Changes to a helical minibinder against MraZ

A helix-borne phenylalanine marks this site on MraZ, a transcriptional regulator from Alphaproteobacteria. Nonpolar side chains lie beside it, with charged ones around them. The starting design was an 82-residue minibinder that met this surface with two helices, chiefly the second. Nothing was tested at the bench: all structures and binding effects here were computed.

Target sequence: MAERGNYFGNGLQLVDDKGRVAIPATLRATLERNCNAEPGSKIARQFIISAHSRAPCILAYDFDQGEARVREAEARAAALSEDRAVDADNMIRDAAMGADYYQYDSSGRFILSGFPRFHANIGKHALFVGAGKEIEIWDPATLLSYDGASPRLVSLCKFLLAEKGIAL

Starting binder: HLSEEERASLREQLAQIEQAIQKLERQLAALRAEEAEIDDDDDDDDDSESDSAALRQIISFIEFRLELLRRLRARIRRALSQ

Folding the sequences together gives this model.
């Protein structure tokens, strides 16, 4: 069965006072499926978080996708003309420096803190959305005020907030 | 060649890159120590072998990022030496 899965599904999650937040079960299952370690092992629960380069959100993904993203950045940088050398250097630097590994516990929770949390303005709630190759993590209020957000994602966010009785 | 303002910018970038390299080298050393502990416990069971392979993939990712940063560091150092 061990073929790579796409990240689908969503969930609106509570972030507790220590920054702990649960990965929605469907998305966590895909992270585990895309990991090359024995299911249920401590290493199988490791993954990567990075700040999105353009949008005020967090990306989360497995190590294979992490390597693919860095290789893609290297390829794009190599394709630039020599008069764009600063841009190429910035692409390599941002890709090589911009991701860290994280681990979720046996309950599917991890600590969301530091620069990624600051970048995305994550408060008491985090909206997780599968986006195919990766997971997006949004603060609901930030998403609703972001001019670049897709109408479907805005509608989903509003629906989940109403379903849970949350007023921002 | 490079203006003094451009040289100052490259020196700042170099410092950031060197700090990132040091961070990744520390992470790599810690992960390699963890890998060695798995090998010492071993007797060939499937769980240990699968975890060792996964840890090697994490290590490989860090090594790849280090390779890119070290090449960039070398290019910046060459530019500053001219």
């Amino acid at each position: 069965m061990a073929e790579r899965g796409n990240y689908f599904g969503n969930g609106l999650q509570l972030v507790d006072d220590k920054g702990r937040v649960a990965i929605p079960a469907t998305l966590r299952a895909t992270l585990e499926r895309n990991c090359n370690a024995e299911p249920g092992s401590k290493i199988a629960r490791q993954f990567i978080i990075s700040a999105h380069s353009r949008a005020p959100c967090i990306l989360a993904y497995d190590f294979d996708q992490g390597e693919a993203r860095v290789r893609e950045a290297e390829a794009r940088a190599a394709a630039l003309s020599e008069d764009r050398a600063v841009d190429a250097d910035n692409m390599i630097r941002d890709a090589a420096m911009g991701a860290d590994y994280y681990q979720y516990d046996s309950s599917g929770r991890f600590i969301l803190s530091g620069f990624p949390r600051f970048h995305a303005n994550i408060g008491k709630h985090a909206l997780f959305v599968g986006a195919g190759k990766e997971i997006e993590i949004w603060d609901p209020a930030t998403l609703l005020s972001y001019d670049g957000a897709s109408p479907r994602l805005v509608s989903l966010c509003k629906f989940l907030l109403a379903e849970k009785g949350i007023a921002l | 060649h490079l203006s003094e303002e451009e040289r100052a910018s490259l020196r700042e970038q170099l410092a950031q890159i060197e700090q990132a390299i040091q961070k990744l080298e520390r992470q790599l050393a810690a992960l390699r120590a963890e890998e060695a502990e798995i090998d010492d416990d071993d007797d060939d069971d499937d769980d240990s072998e699968s975890d060792s392979a996964a840890l090697r993939q994490i290590i490989s990712f860090i090594e790849f990022r280090l390779e890119l940063l070290r090449r960039l560091r070398a290019r910046i150092r060459r530019a500053l030496s001219q």

Each candidate was made from the incumbent, the best design up to that point, and compared with it.

Candidate 1. The changes were Ala20→His in the binder's first helix and Phe61→Trp in its second. Ala20 had rested on target Met97, and Phe61 on target Ile48, Phe63, Gly66, Glu67 and Val70. The binder showed a large predicted gain in affinity, and this candidate became the incumbent. His20 stayed on Met97. Trp61 gave up Glu67 and Val70 but reached target Ala99, Asp100 and Tyr101, while binder Gln27 gained a hydrogen bond to Asp100. The larger ring probably filled the site better, though this pair alone could not apportion the credit.

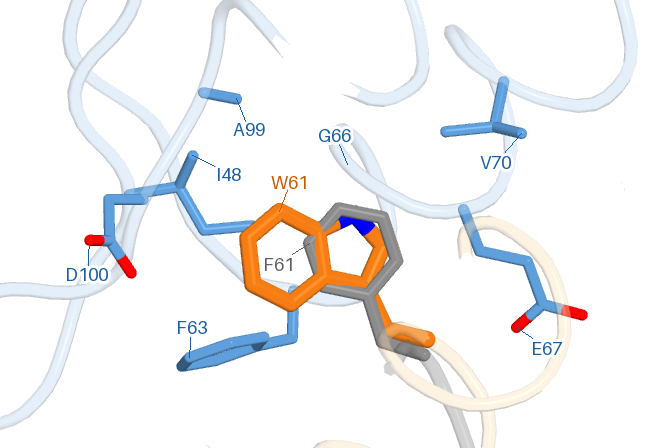
Phe61→Trp among target Ile48, Phe63, Gly66, Glu67, Val70, Ala99 and Asp100, with the old side chain gray, the new one orange and the target's residues blue. Only one of the repeated predictions is pictured each time, with dashes for its possible hydrogen bonds; some don't hold up in repeat predictions, and the text doesn't count them.

Candidate 2. Ser60→Arg replaced a second-helix residue that had no steady contact with the target. Predicted binding improved, and the change was carried forward. Arg60 formed a salt bridge with target Glu67, suggesting that a long, positive side chain could reach a partner that serine could not.

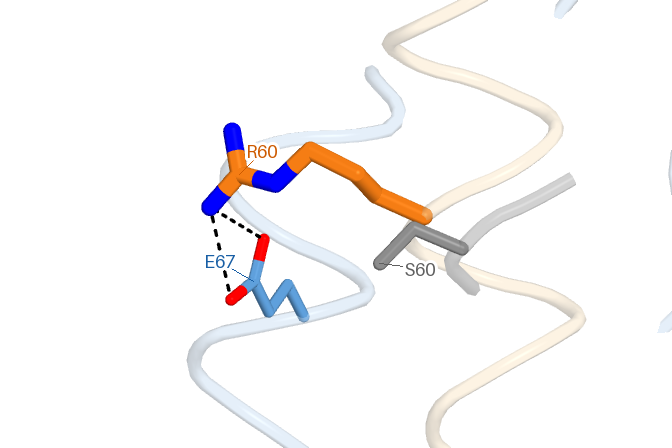
Ser60→Arg with target Glu67.

Candidate 3. Leu72→Gln altered a residue late in the second helix that lay against target Asp89 and Arg93. Taken alone, this variant was predicted to bind far less tightly than the incumbent, and it was dropped. No reliable pose emerged, so its contacts could not be read. Leucine may have covered the carbon stems of those charged residues better than a polar amide could.

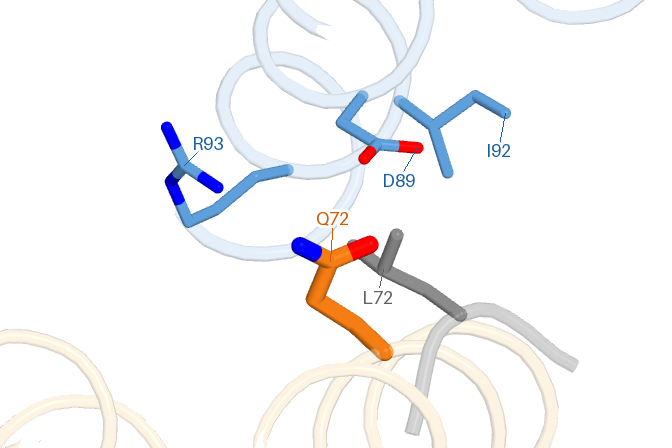
Leu72→Gln with target Asp89, Ile92 and Arg93.

Candidate 4. Ala54→Met, Ile58→Arg and Phe64→Leu came together in the second helix. Ala54 had grazed target Cys35 and Asn36, Ile58 had lain on target Gln46 and Phe63, and Phe64 on target Val70, Arg71 and Glu74. The set amounted to a large downgrade in modelled binding and was discarded. The binder shifted, placing Met54 on target Lys42 and Gln46, Arg58 against Gln46, Tyr101 and Gln103, and Leu64 on Glu67 and Val70. Binder Lys23 and Gln27 lost their hold on target Asp100. Added bulk at 54 and 58 may have displaced the helices.

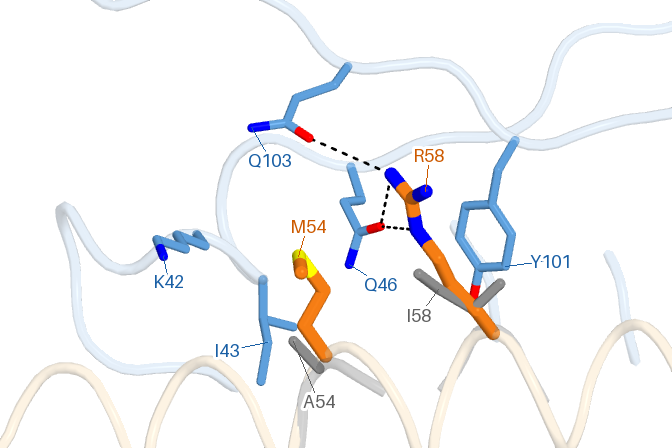
Ile58→Arg and Ala54→Met with target Lys42, Ile43, Gln46, Tyr101 and Gln103, the old binder laid onto the new pose.

Candidate 5. Ala54→Met was paired with Arg65→Gln. Ala54 had little contact, whereas Arg65, mid-way along the second helix, lay on target Val70 and Ala96 and hydrogen-bonded to the backbone of Ala96 and Ala99. The computed outcome was a large loss of binding, so the incumbent stood. Gln65 kept the backbone bonds but not the packing, and Met54 met target Gln46. The pose shifted again, parting the first helix from target Asp100. Either the bulkier methionine or the shorter glutamine could have been responsible.

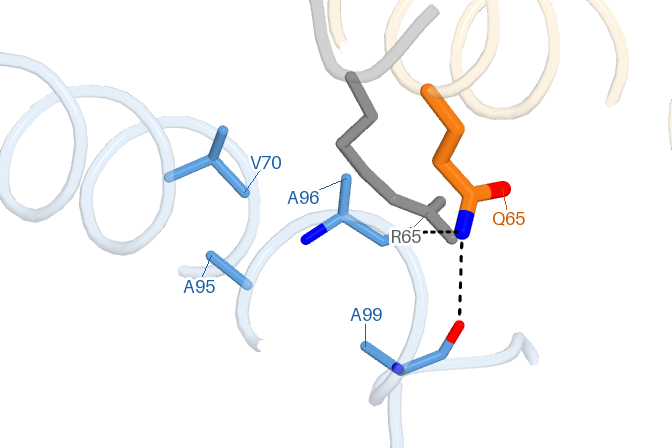
Arg65→Gln with target Val70, Ala95, Ala96 and Ala99.

Candidate 6. His20→Glu was combined with Gln57→Lys. His20 had touched target Met97. Gln57, in the second helix, had lain on target Cys35 and Phe63 and hydrogen-bonded to Asn36, Asp64 and the Asn34 backbone. Predicted affinity was about level with the incumbent, and neither change was kept. Glu20 still touched Met97, while Lys57 retained the Asn34 bond and formed a salt bridge with Asp64. That charge pair may have offset the glutamine's lost contacts.

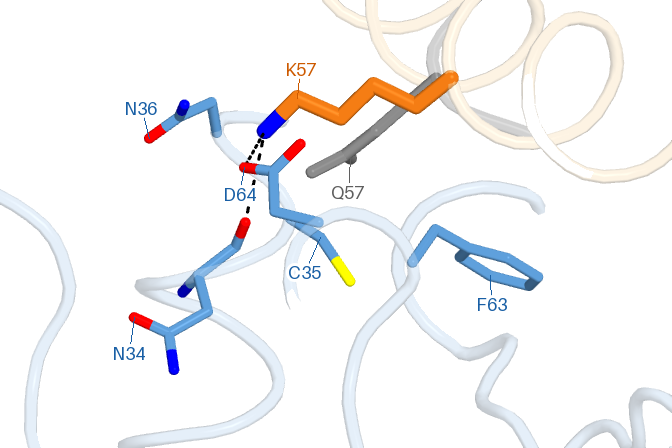
Gln57→Lys with target Asn34, Cys35, Asn36, Phe63 and Asp64.

Candidate 7. Trp61→Phe restored the original ring where tryptophan had spanned target Ile48, Phe63, Gly66 and Ala99 through Tyr101. Modelled binding was severely impaired, and tryptophan stayed. Phe61 returned to target Glu67 and Val70, leaving the Ala99 to Tyr101 strand. Because His20 remained, this isolated the value of tryptophan, most likely its reach across to that strand.

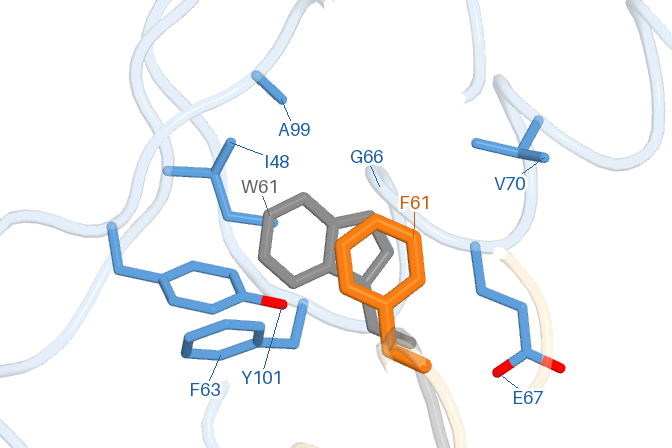
Trp61→Phe with target Ile48, Phe63, Gly66, Glu67, Val70, Ala99 and Tyr101.

Candidate 8. Gln57→Lys, Ile58→Arg and Arg65→Gln were made together. The old residues had contacted, respectively, the target's Asn34 to Asn36 stretch with Phe63 and Asp64, its Gln46 and Phe63, and its Val70, Ala96 and Ala99. The variant was expected to bind far less tightly and was set aside. Lys57 paired with Asp64, Arg58 hydrogen-bonded to Gln46 and Tyr101, and Gln65 kept only the Ala96 backbone bond. Binder Trp61 lost target Tyr101, perhaps crowded out by Arg58. Since Lys57 had been tolerated earlier, suspicion fell on the other two changes.

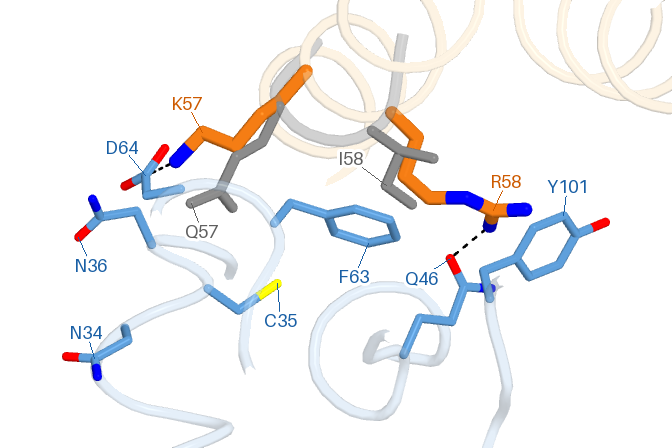
Gln57→Lys and Ile58→Arg with target Asn34, Cys35, Asn36, Gln46, Phe63, Asp64 and Tyr101.

Candidate 9. Arg65→Met and Arg71→Ser replaced two second-helix arginines. The first had bonded to the backbone of target Ala96 and Ala99, and the second had formed a salt bridge with target Glu74. The pair was a predicted downgrade and was not retained. Met65 touched Ala96 but could not donate those hydrogen bonds, and Ser71 found no steady partner. Either loss could have mattered. Together with the glutamine variants, this hinted that position 65 needed both length and hydrogen-bond donors.

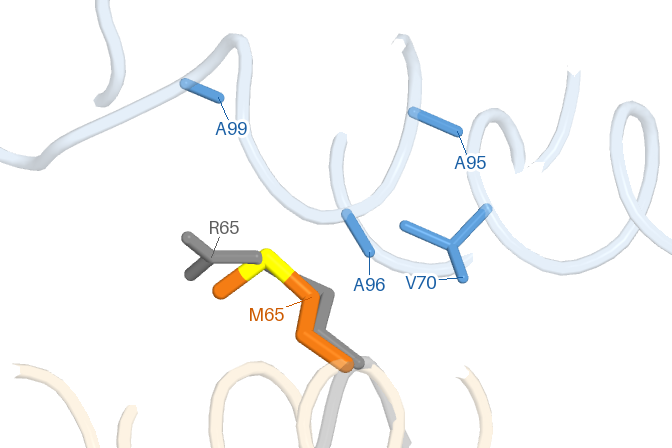
Arg65→Met with target Val70, Ala95, Ala96 and Ala99.

Candidate 10. Ser50→Arg altered a residue near the start of the second helix that touched target Glu38 and hydrogen-bonded to the Asn36 backbone. The outcome was no real change in predicted binding, and the incumbent stood. Arg50 lay on target Ala37 and formed a salt bridge with Glu38. Meanwhile binder Gln57 lost target Asn34 and Cys35, and binder Asp47 came near the like-charged Glu38, so gains and losses may have cancelled.

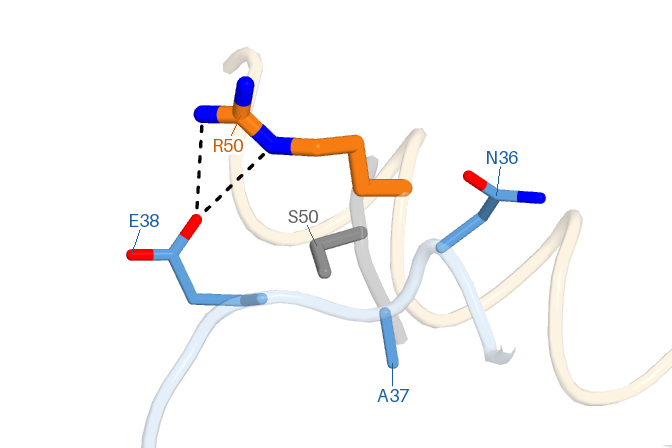
Ser50→Arg with target Asn36, Ala37 and Glu38.

Candidate 11. Gln27→Glu and Arg60→Glu put an acid on each helix. Gln27 had hydrogen-bonded to target Asp100 and touched Tyr101, and Arg60 had paired with target Glu67. The binder showed a large loss in predicted affinity, and both changes were dropped. Glu27 sat near the like charge of Asp100, while Glu60 made no steady contact. Both positions had faced target acids, so repulsion and lost bonds were plausible causes.

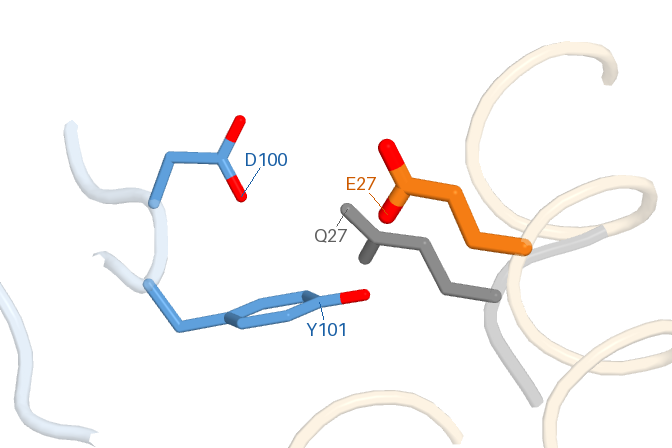
Gln27→Glu with target Asp100 and Tyr101.

Candidate 12. Leu55→Asn and Leu72→His replaced second-helix leucines, the first resting on target Ile43 and the second on target Asp89 and Arg93. Computed binding was badly impaired, and the candidate was discarded. Asn55 had no steady partner, and His72 kept Asp89 but exchanged Arg93 for Ile92. The pose shifted, taking the first helix off target Asp100 and Tyr101. As in candidate 3, a polar replacement seemed a poor substitute for leucine, although the two changes could not be separated.

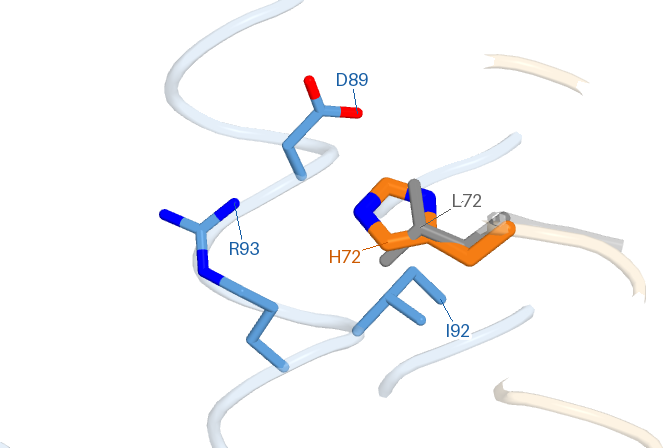
Leu72→His with target Asp89, Ile92 and Arg93.

Candidate 13. Gln13→Tyr accompanied Arg60→His. Gln13, in the first helix, had lain against and hydrogen-bonded to target Arg93, while Arg60 had paired with target Glu67. This variant was predicted to bind much less tightly and was not kept. Tyr13 touched Asp89 and Arg93 on the target and bonded to Asn90 and the Asp89 backbone. His60 made a hydrogen bond to Glu67 in place of the salt bridge, and binder Gln27 lost target Asp100 and Tyr101. Those losses may have outweighed the tyrosine's new contacts.

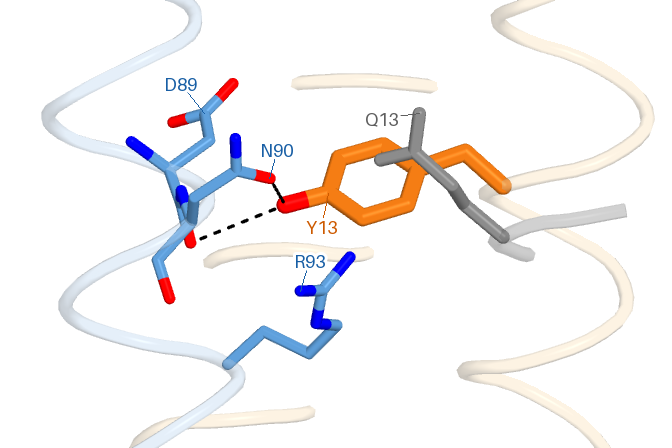
Gln13→Tyr with target Asp89, Asn90 and Arg93.

Candidate 14. Ile17→Val was paired with Gln57→Phe. Ile17, in the first helix, had rested on target Arg93, and Gln57 had hydrogen-bonded to target Asn34, Asn36 and Asp64. The pair counted as a downgrade in modelled binding, leaving the incumbent in place. Val17 only brushed target Met97, Phe57 lay against Asp64 without those bonds, and binder Leu72 lost Arg93. A nonpolar ring probably suited that polar patch poorly, though the shorter valine may also have contributed.

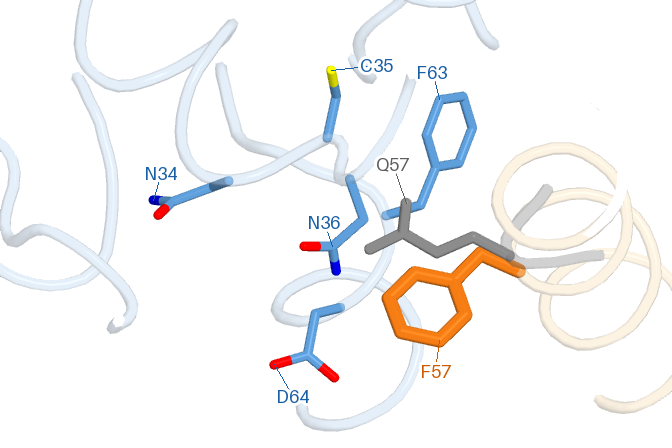
Gln57→Phe with target Asn34, Cys35, Asn36, Phe63 and Asp64.

Candidate 15. Leu69→Met altered a second-helix residue seated on target Ala96 and Met97. The predicted outcome was a loss of binding, and leucine was retained. Met69 touched the same residues, so the contacts did not readily explain the result. Methionine's greater flexibility was one possible cost.

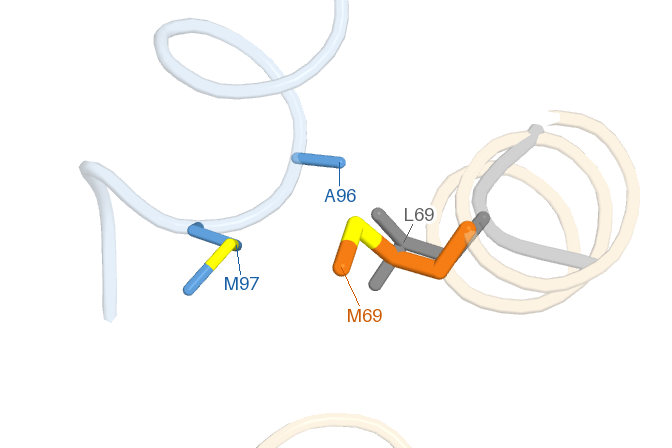
Leu69→Met with target Ala96 and Met97.

Candidate 16. Ser50→Arg, Gln57→Lys and Phe64→Leu were combined. Ser50 had contacted target Asn36 and Glu38, Gln57 the patch around target Asn34 and Asp64, and Phe64 target Val70, Arg71 and Glu74. The binder showed a predicted gain in affinity and became the incumbent. Arg50 hydrogen-bonded to target Asn36 and the Ala37 backbone, Lys57 kept the Asn34 bond and paired with Asp64, and Leu64 lay on target Glu67 and Arg71. Each change had appeared before in a level or much poorer candidate, so the benefit may have depended on the combination.

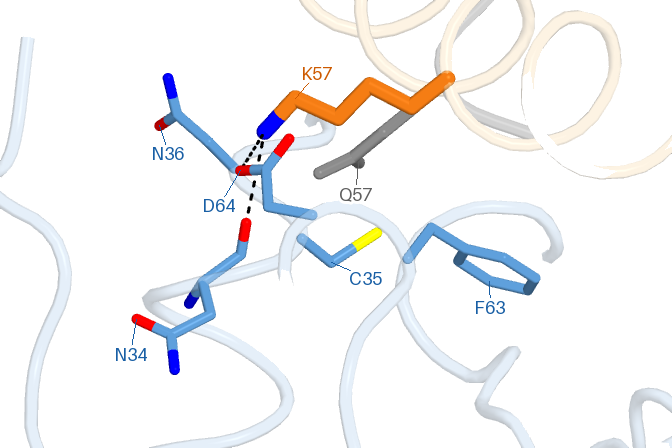
Gln57→Lys with target Asn34, Cys35, Asn36, Phe63 and Asp64.

Candidate 17. Ala54→Met, Ile58→Arg and Leu72→Gln were made together. Ala54 had rested on target Ala37, Ile58 on target Gln46 and Phe63, and Leu72 on target Asp89 and Arg93. Predicted binding was heavily impaired, and the changes were dropped. Met54 reached target Cys35, Ile43 and Phe63, and Arg58 bonded to Gln46 while touching Phe63, but Gln72 scarcely met Arg93. Binder Gln27 again lost target Asp100 and Tyr101. Gln72 had been very costly alone and might have accounted for the result by itself.

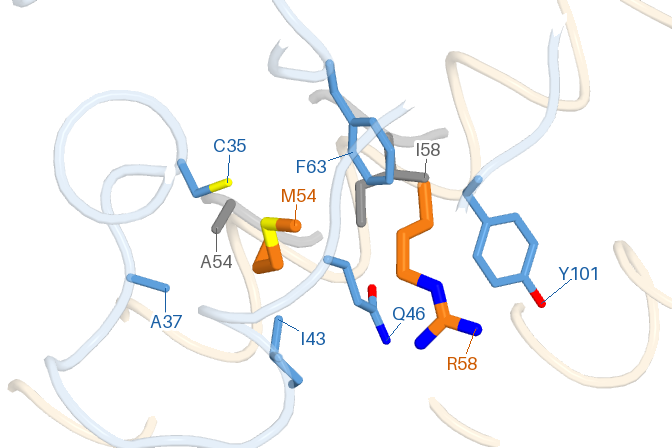
Ala54→Met and Ile58→Arg with target Cys35, Ala37, Ile43, Gln46, Phe63 and Tyr101.

Candidate 16 was the best design overall, with a confidently modelled interface and far better predicted binding than the start. It carried Ala20→His, Ser50→Arg, Gln57→Lys, Ser60→Arg, Phe61→Trp and Phe64→Leu.

Final binder: HLSEEERASLREQLAQIEQHIQKLERQLAALRAEEAEIDDDDDDDDDSERDSAALRKIIRWIELRLELLRRLRARIRRALSQ

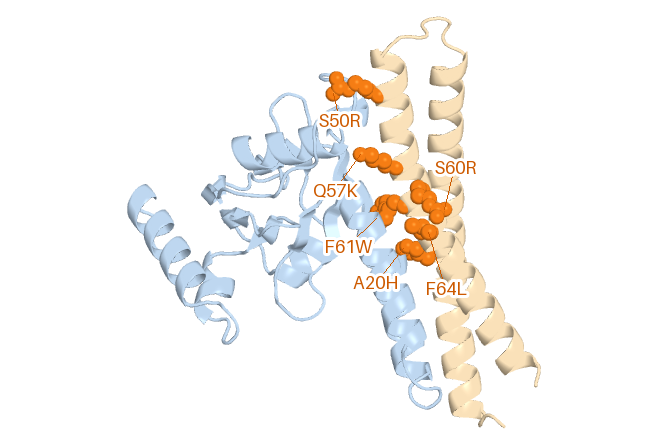
The final complex, with the target pale blue, the binder pale orange and the side chains that differ from the start shown as orange spheres.

The predictions favored tryptophan at binder position 61, bridging target Phe63 and the Ala99 to Tyr101 strand. They favored leucine at 72, against target Asp89 and Arg93, and at 69, over target Ala96 and Met97. Arginine at 60 also helped, although in the final model it lay near the like-charged target Arg71 and no longer paired with Glu67.

Evidence from combined changes was less direct. It favored arginine at binder position 65 to bond with the target backbone, a small residue at 54 and isoleucine at 58. It also favored positive or hydrogen-bonding side chains facing the target's acids: binder Lys23 and Gln27 at Asp100, Lys57 at Asp64, and Arg71 at Glu74. Arg50, Lys57 and Leu64 were favored only as a set. The predictions argued against a smaller ring at 61, polar residues at 72, acids facing acids, and new contacts gained at the cost of the first helix's hold on target Asp100.